# Reshaping a minibinder's interface with a fungal ADF-H protein

The target was an ADF-H (actin-depolymerizing factor homology) domain-containing protein from Sordariomycetes fungi, possibly a single domain of it. The binder was a helical miniprotein of 83 residues.

Target sequence: MQPATKEIRLSGHMAVVVQVDALEAMKALAAEEGGPGLVMLNVDSLTETIGLVPSNPCPLSISELRQTISTNEPRFTFYRFEHEHAGHKSSPFLFFFTCPAPSGVQAIRSRMLYPLMKRAAIEIAEQECGLVAEKRFEVEHPTELTENLVLEELYPSEDVQNVTKPAWGGVA

Starting binder: SKEEKERELEEIAEELPFARRFVELLQRFDFEERRKFVRAAIQELREYREKGDDEDDDDFSPEEMRQFLYLLEIYLALLEEEQ

A model of the two together, with the target as the first chain:
């Protein structure tokens, strides 16, 4: 029996199918304030449906988040990043797209599908759930996600003027 | 010719449902993003074929992979002709 799904029409005349529990999880994340929060999504390569990856204990830091994200399968991750910077607390929503190279012969369809579904996942979160990521990150392997990478994107150095962004973690 | 490329693309898309869906998803993107995604996909397929692992790949048959690669090459050519 398939999970309950909903077809959502997006900009550009595209319709995307999403599991209802994924929508509910994103709405719940958007509605809560304070503290860390996590919603992790996948895409079924056969049905091209955006689904919810089963909940894990919510990571308290980028370091714990990195350890939570699959090293074998692609993921779209929304994370409420509670932190303090220069005496100010904030909890922005961050988006991470991770697409690790699988070992051995693996599902090429999945690796090609996820990048095309990334914008859909972001639009669904915003349009249907009120979940707006302040910064977006894209890396191949979760180990590339470090707290310094995230903080540099959130708080660029005054002397850098963003002349060169890191190739990883830059949201293009 | 442009008309011949469009016909060939449609023929492959009718025969290979994943290719049809991939092209449909690309319609959401502007020229630069379509070009980027298609070039990345072509590179990935070529690298996979160069490894010689096609007999172990349960995602695509060798013929499906050749058809999909050819479709992507046609799609890219059509994009560049429009710009």
């Amino acid at each position: 029996m398939q999970p309950a799904t909903k077809e959502i029409r997006l900009s550009g005349h595209m319709a995307v199918v999403v599991q209802v529990d994924a929508l509910e999880a994103m709405k719940a994340l958007a509605a809560e304030e304070g503290g860390p929060g996590l919603v992790m999504l996948n895409v079924d390569s056969l049905t091209e449906t955006i689904g919810l990856v089963p909940s894990n204990p919510c990571p308290l830091s980028i370091s714990e988040l990195r350890q939570t994200i699959s090293t074998n399968e692609p993921r779209f991750t929304f994370y409420r990043f509670e932190h303090e910077h220069a005496g100010h607390k904030s909890s922005p929503f961050l988006f991470f797209f991770t697409c690790p190279a699988p070992s051995g012969v693996q599902a090429i369809r999945s690796r090609m599908l996820y990048p095309l579904m990334k914008r859909a996942a972001i639009e669904i979160a915003e349009q249907e759930c009120g979940l707006v990521a302040e910064k977006r990150f894209e890396v191949e392997h979760p180990t590339e996600l470090t707290e310094n990478l995230v903080l540099e994107e959130l708080y660029p150095s005054e002397d850098v003027q963003n002349v060169t962004k890191p190739a990883w973690g830059g949201v293009a | 010719s442009k008309e011949e490329k469009e016909r060939e693309l449609e023929e492959i898309a009718e025969e290979l449902p994943f290719a049809r869906r991939f092209v449909e998803l690309l319609q959401r993107f502007d020229f630069e993003e379509r070009r980027k995604f298609v070039r990345a996909a072509i590179q990935e397929l070529r690298e996979y074929r160069e490894k010689g692992d096609d007999e172990d790949d349960d995602d695509f048959s060798p013929e499906e992979m050749r058809q999909f690669l050819y479709l992507l090459e046609i799609y890219l050519a059509l994009l560049e002709e429009e710009q």

The site on the target ran along a helical stretch from Ala107 to Glu123, where hydrophobic side chains alternated with arginines, and extended to neighboring loop and strand residues, including Met14 and Glu48.

All structures and changes in binding were computed, and none was measured in a laboratory. Each step made one or more replacements in the incumbent, the best binder up to that point.

## Helix 2 and its surroundings

Step 1 changed phenylalanine 18 to tyrosine, and the variant was predicted to perform worse against the target than the incumbent. Phe18, in binder helix 2, had rested against target Arg109, whereas the variant could not be placed reliably. Tyrosine adds only a hydroxyl, which may have lacked room or a hydrogen-bond partner. Phe18 stayed.

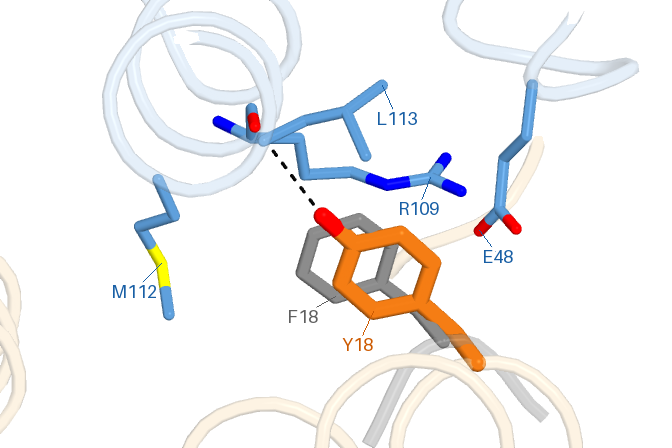
Phenylalanine 18 to tyrosine, with the old side chain gray, the new one orange, and target Glu48, Arg109, Met112 and Leu113 blue. Each close-up shows one of several predicted models, with close polar atoms joined by dashes; only those that persist from model to model count as bonds in the text.

Step 2 changed lysine 5 to alanine, with a favorable effect on predicted binding. Neither side chain at this helix 1 position made lasting contact with the target, and binder Asp59 lost a hydrogen bond to the backbone of target Ile108. Alanine suits helices, but the contacts did not explain the gain. Ala5 was carried forward.

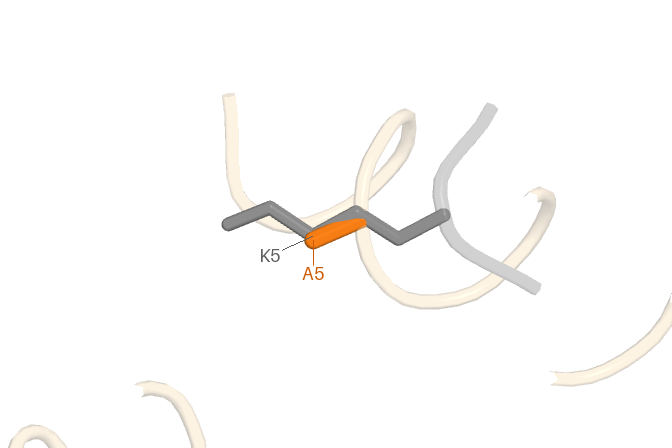
Lysine 5 to alanine, with no target residue near enough to draw.

Step 3 changed phenylalanine 29 to tyrosine, leaving the modelled binding essentially undisturbed. In the loop after helix 2, either ring lay against target Leu116 and Arg119, and tyrosine added a hydrogen bond to the Leu116 backbone. Binder Asp59 regained its lost bond, while binder Glu44 stopped packing against target Arg111. New hydrogen bonds need not pay, since they displace bonds to water. The incumbent was retained.

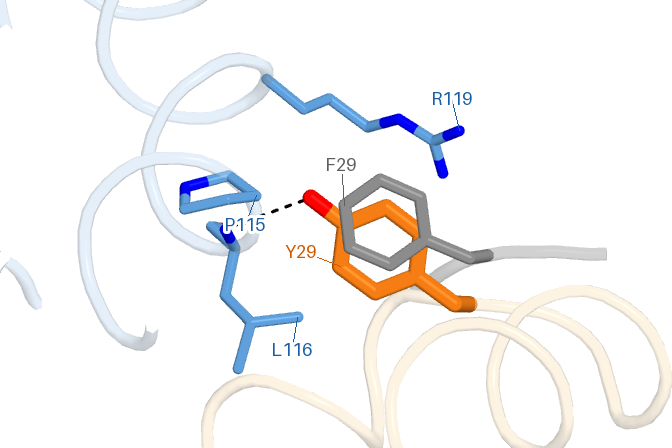
Phenylalanine 29 to tyrosine, beside target Pro115, Leu116 and Arg119.

## Helices 2 and 3 across the site

Step 4 changed phenylalanine 18 to tyrosine, glutamate 44 to threonine and leucine 45 to asparagine. Versus the incumbent, the variant was predicted to bind far worse, and it was dropped. No dependable pose emerged. In binder helix 3, Glu44 had formed a salt bridge with target Arg111, and Leu45 had covered target Met112. Removing that charge and making a hydrophobic contact polar may have compounded the cost of Tyr18.

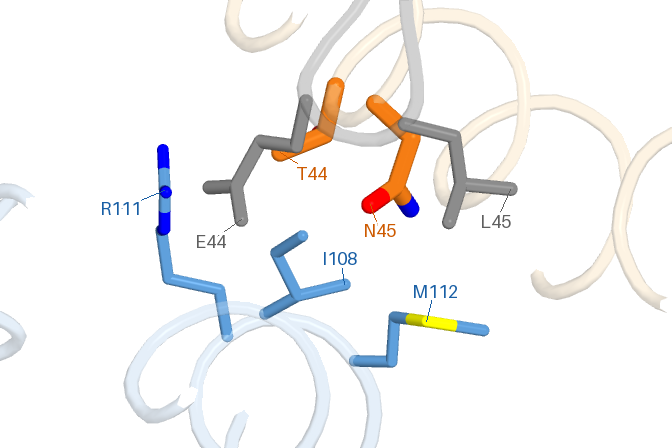
Glutamate 44 to threonine and leucine 45 to asparagine, near target Ile108, Arg111 and Met112.

Step 5 changed arginine 28 to isoleucine, phenylalanine 29 to glutamate and leucine 45 to tyrosine. The variant performed far worse than the incumbent in the prediction and was discarded, its placement uncertain. Binder Arg28 had paired with target Glu123, while Phe29 and Leu45 had covered target Leu116 and Met112, respectively. A charge beside leucine or a bulky ring against methionine could have been costly, but the causes could not be separated.

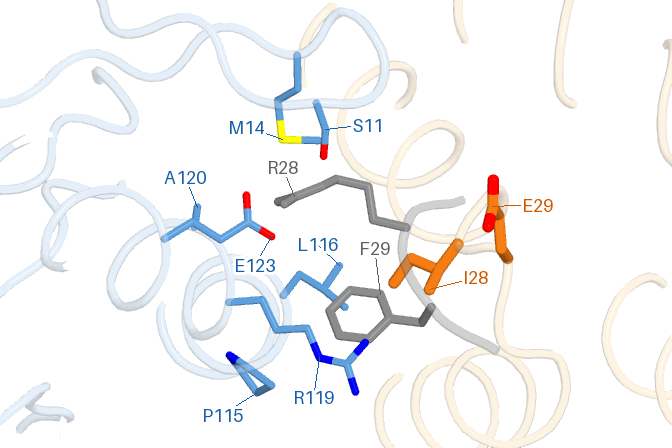
Arginine 28 to isoleucine and phenylalanine 29 to glutamate, overlaid on the earlier pose near target Met14, Leu116, Arg119 and Glu123.

Step 6 changed phenylalanine 18 to leucine, and the computed effect on binding was strongly unfavorable. Packing against target Arg109 gave way to an uncertain pose, so Phe18 remained. Together with step 1, this suggested that hydrophobicity alone was insufficient: a flat ring without a hydroxyl seemed to fit best against the arginine.

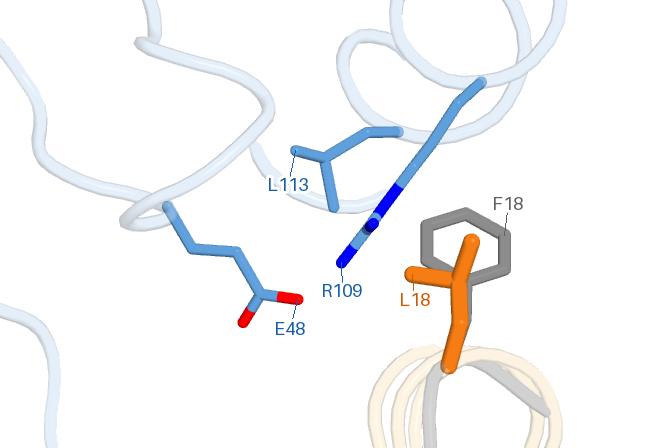
Phenylalanine 18 to leucine, overlaid on the earlier pose beside target Glu48, Arg109 and Leu113.

Step 7 changed arginine 21 to phenylalanine, glutamate 33 to lysine and alanine 41 to lysine. These replacements severely undermined the predicted interaction and were rejected. Binder Arg21 had formed a salt bridge with target Glu48, and binder Glu33 with target Arg119, while Ala41 had grazed target Met112. The variant found no convincing placement, plausibly because it broke those charge pairs and brought lysines toward an arginine-rich surface.

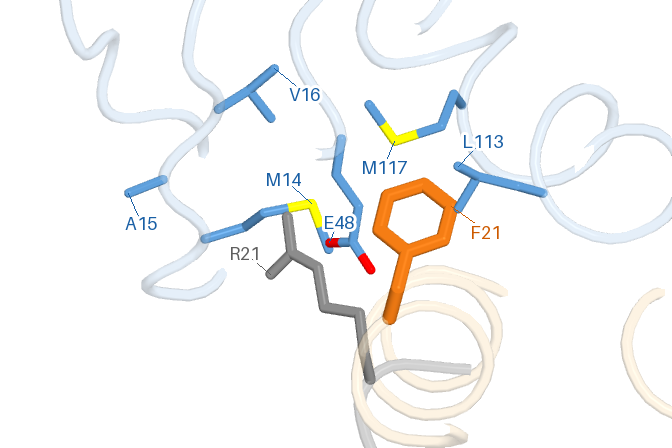
Arginine 21 to phenylalanine, overlaid on the earlier pose near target Met14, Ala15 and Glu48.

Step 8 changed arginine 28 to histidine, and the variant was expected to bind better than the incumbent, which it replaced. At the end of helix 2, histidine kept the contact with target Met14 and traded the salt bridge with target Glu123 for a hydrogen bond to the backbone of target Gly12. The bridge was apparently dispensable, and a more compact side chain may have suited this edge.

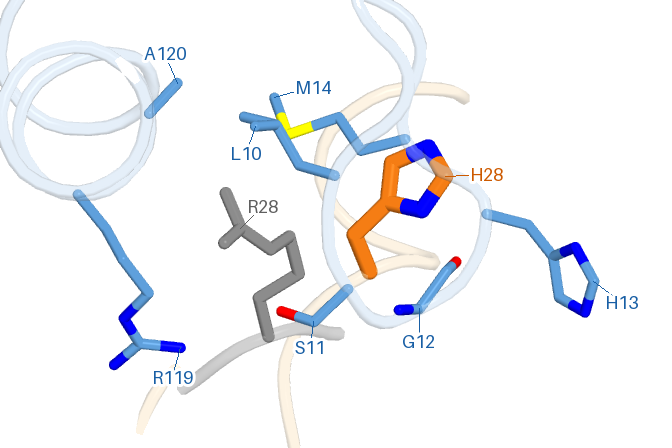
Arginine 28 to histidine, beside target Gly12, Met14, Arg119 and Ala120.

Step 9 changed arginine 21 to leucine, phenylalanine 22 to glycine and leucine 45 to valine. Against the target, the variant was predicted to perform far worse, and it was set aside. It had no reliable pose. The replacements removed the charge facing target Glu48, deleted a ring covering target Met112 and Leu116, and shortened another partner of Met112. Glycine may also have loosened helix 2.

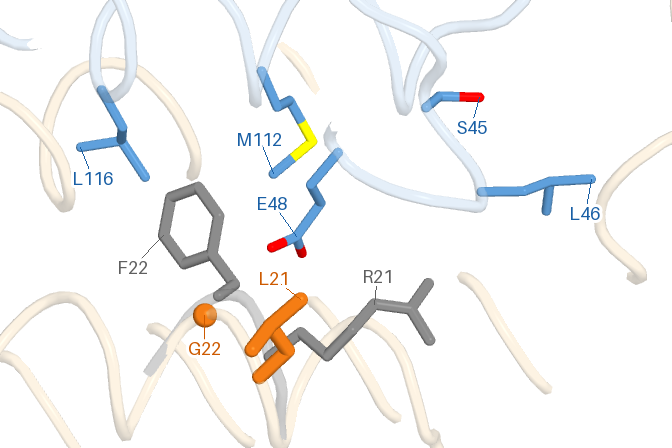
Arginine 21 to leucine and phenylalanine 22 to glycine, overlaid on the earlier pose near target Glu48, Met112 and Leu116.

## The loops and the rim

Step 10 changed leucine 26 to serine, phenylalanine 29 to tyrosine and aspartate 59 to serine. The effect on predicted binding was favorable, and all were kept. Ser26 only brushed target Leu116, where leucine had packed, while Tyr29 hydrogen-bonded to the backbone of target Pro115, Leu116 and Arg119. Ser59 lost aspartate's contacts with target Ile108 and Arg109, and binder His28 gained packing against target Arg119 and Ala120. Since Tyr29 alone had been neutral earlier, the smaller residue 26 may have let it settle, though no variant isolated that pairing.

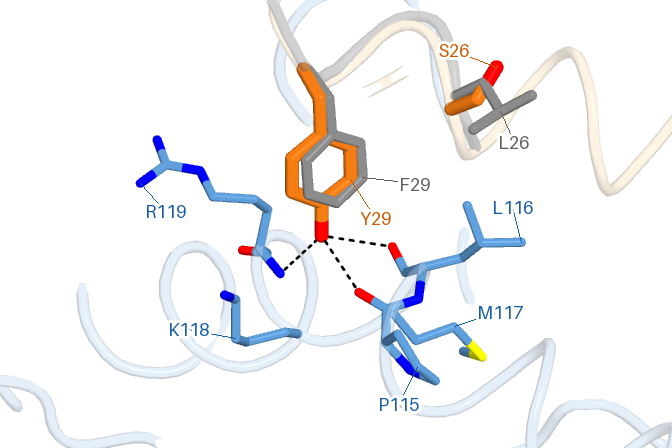
Phenylalanine 29 to tyrosine and leucine 26 to serine, with the old binder overlaid on the new pose near target Pro115, Leu116 and Arg119.

Step 11 changed tyrosine 48 to tryptophan, and the modelled interaction was about as strong as before. Both rings reached from helix 3 to target Ile108. The larger one found no additional partner, and Tyr48 stayed.

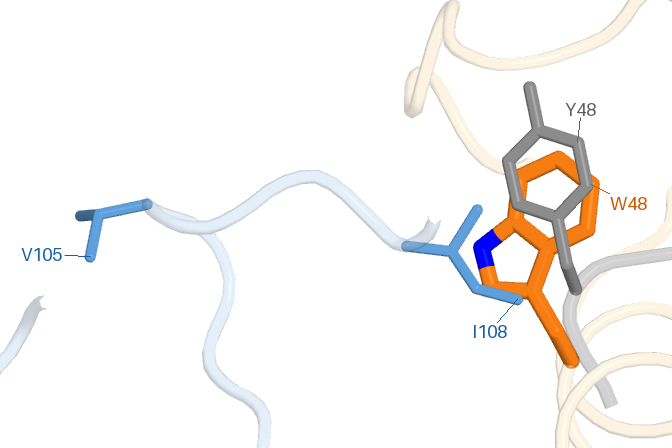
Tyrosine 48 to tryptophan, beside target Val105 and Ile108.

Step 12 changed aspartate 58 to serine, giving a variant predicted to bind about as well as the incumbent. This loop aspartate had only skimmed target Val105 and Gln106, and serine made no persistent contact, so there was probably little to lose. Asp58 was retained.

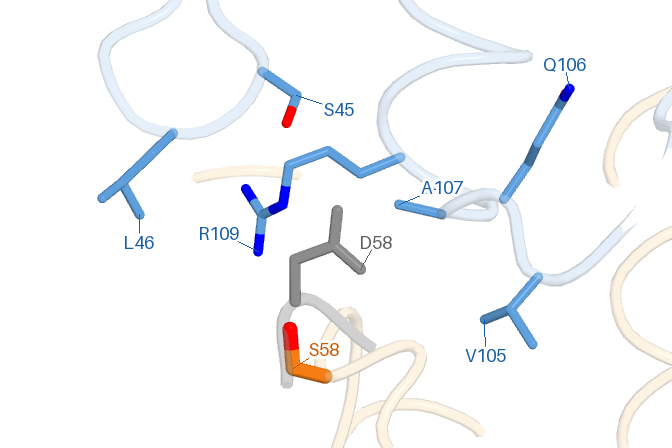
Aspartate 58 to serine, near target Val105, Gln106, Ala107 and Arg109.

## Around the central hydrophobic patch

Step 13 changed phenylalanine 37 to leucine, alanine 41 to threonine and aspartate 56 to asparagine. The variant's computed performance fell far below the incumbent's, and it was dropped. In helix 3, Leu37 still met target Pro115 and Leu116, and Thr41 still met target Met112, while Asn56 lost a faint loop contact with target Val105. Elsewhere, binder Phe22 and His28 lost their packing against target Met112 and Ala120, respectively, and binder Tyr29 lost its hydrogen bond to target Leu116. Altered shapes on helix 3 may have shifted how the binder sat.

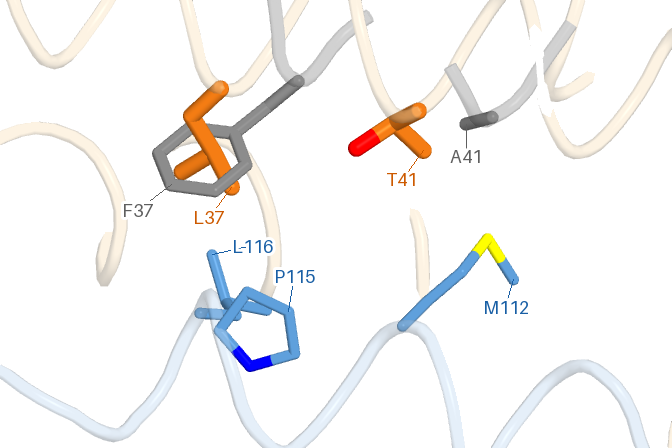
Phenylalanine 37 to leucine and alanine 41 to threonine, beside target Met112, Pro115 and Leu116.

Step 14 changed phenylalanine 22 to tyrosine, with an unfavorable effect on predicted binding. Either ring covered target Met112 and Leu116, and binder Ser26, His28 and Glu44 even gained contacts. The cost of burying a hydroxyl against nonpolar side chains may have outweighed these gains. Phe22 stayed.

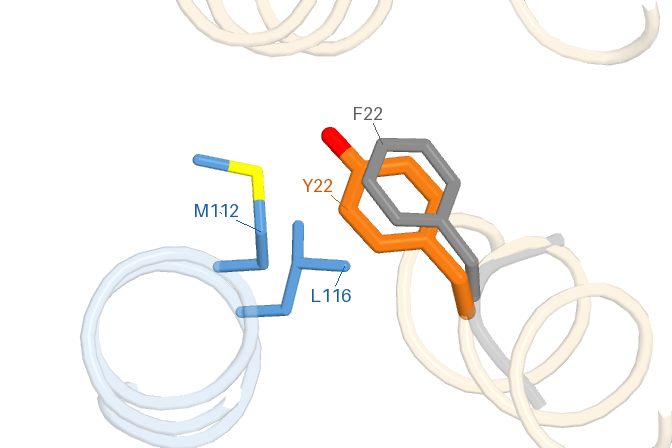
Phenylalanine 22 to tyrosine, beside target Met112 and Leu116.

Step 15 changed histidine 28 to leucine, alanine 41 to serine and glutamate 44 to isoleucine. Together they reinforced the predicted interaction and were carried forward. Leu28 kept histidine's packing against target Met14, Arg119 and Ala120, though not Glu123, and Ser41 remained against target Met112. Ile44 gave up the salt bridge with target Arg111 but packed against both it and Met112. Binder Glu47 took over the bridge, and binder Asp57 gained packing and a hydrogen bond at target Ala107. The set may have extended hydrophobic coverage while preserving charge pairing.

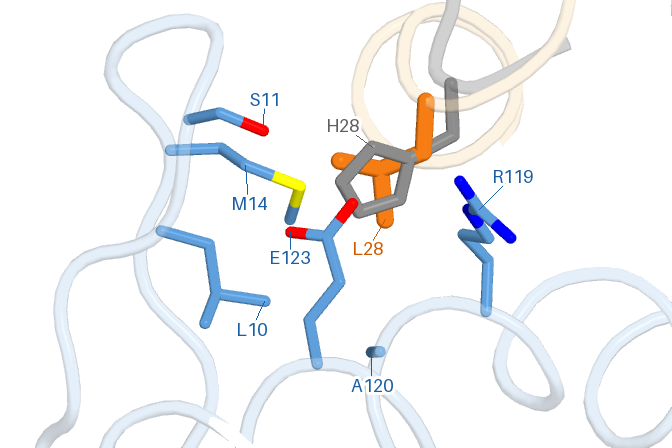
Histidine 28 to leucine, near target Met14, Arg119, Ala120 and Glu123.

Step 16 changed valine 38 to alanine, and the variant was expected to bind about as well as the incumbent. Neither residue at this helix 3 position steadily touched the target, which probably explained the indifference. Val38 was retained.

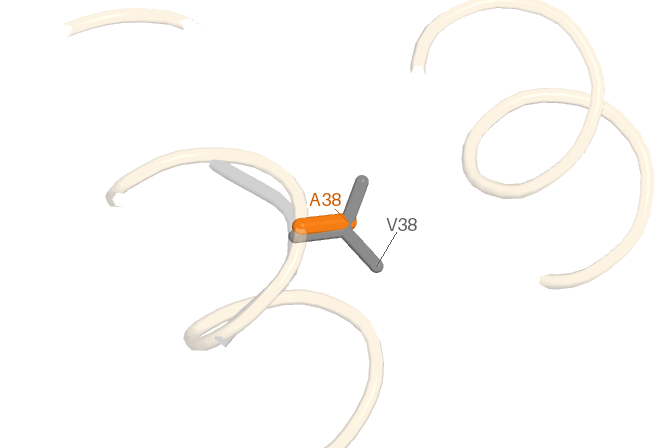
Valine 38 to alanine, with no target residue near enough to draw.

## The interface as a whole

The best design came from step 15 and was predicted to bind far better than the starting binder. It carried Ala5, Ser26, Leu28, Tyr29, Ser41, Ile44 and Ser59. In its final model, Ser59 did contact target Ile108 and Arg109, suggesting that this loop's placement could vary.

Final binder: SKEEAERELEEIAEELPFARRFVELSQLYDFEERRKFVRASIQILREYREKGDDEDDDSFSPEEMRQFLYLLEIYLALLEEEQ

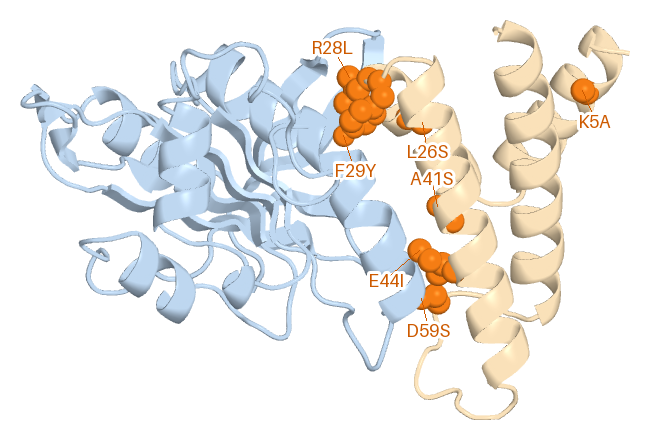
The final complex, with the target pale blue, the binder pale orange and side chains that differ from the start as orange spheres.

The predictions favored a binder that covered target Met112, Pro115 and Leu116 with nonpolar side chains, here Phe22, Leu25, Phe37, Ile44 and Leu45. Single replacements gave the clearest support to phenylalanine at binder positions 18 and 22. Around that center, the favored designs had histidine or leucine at 28, a small residue at 41, an aromatic ring at 48, and Tyr29 reaching the target backbone alongside Ser26. They also paired binder Arg21 with target Glu48, and a binder glutamate at 44 or 47 with target Arg111.

The predictions argued against tyrosine at binder position 18 or 22 and leucine at 18. With less certainty, because these replacements came in groups, they also disfavored replacing binder Arg21, Phe37 or Leu45, stripping the ring from 22, placing a charge at 29, or turning lysines toward the target's arginines.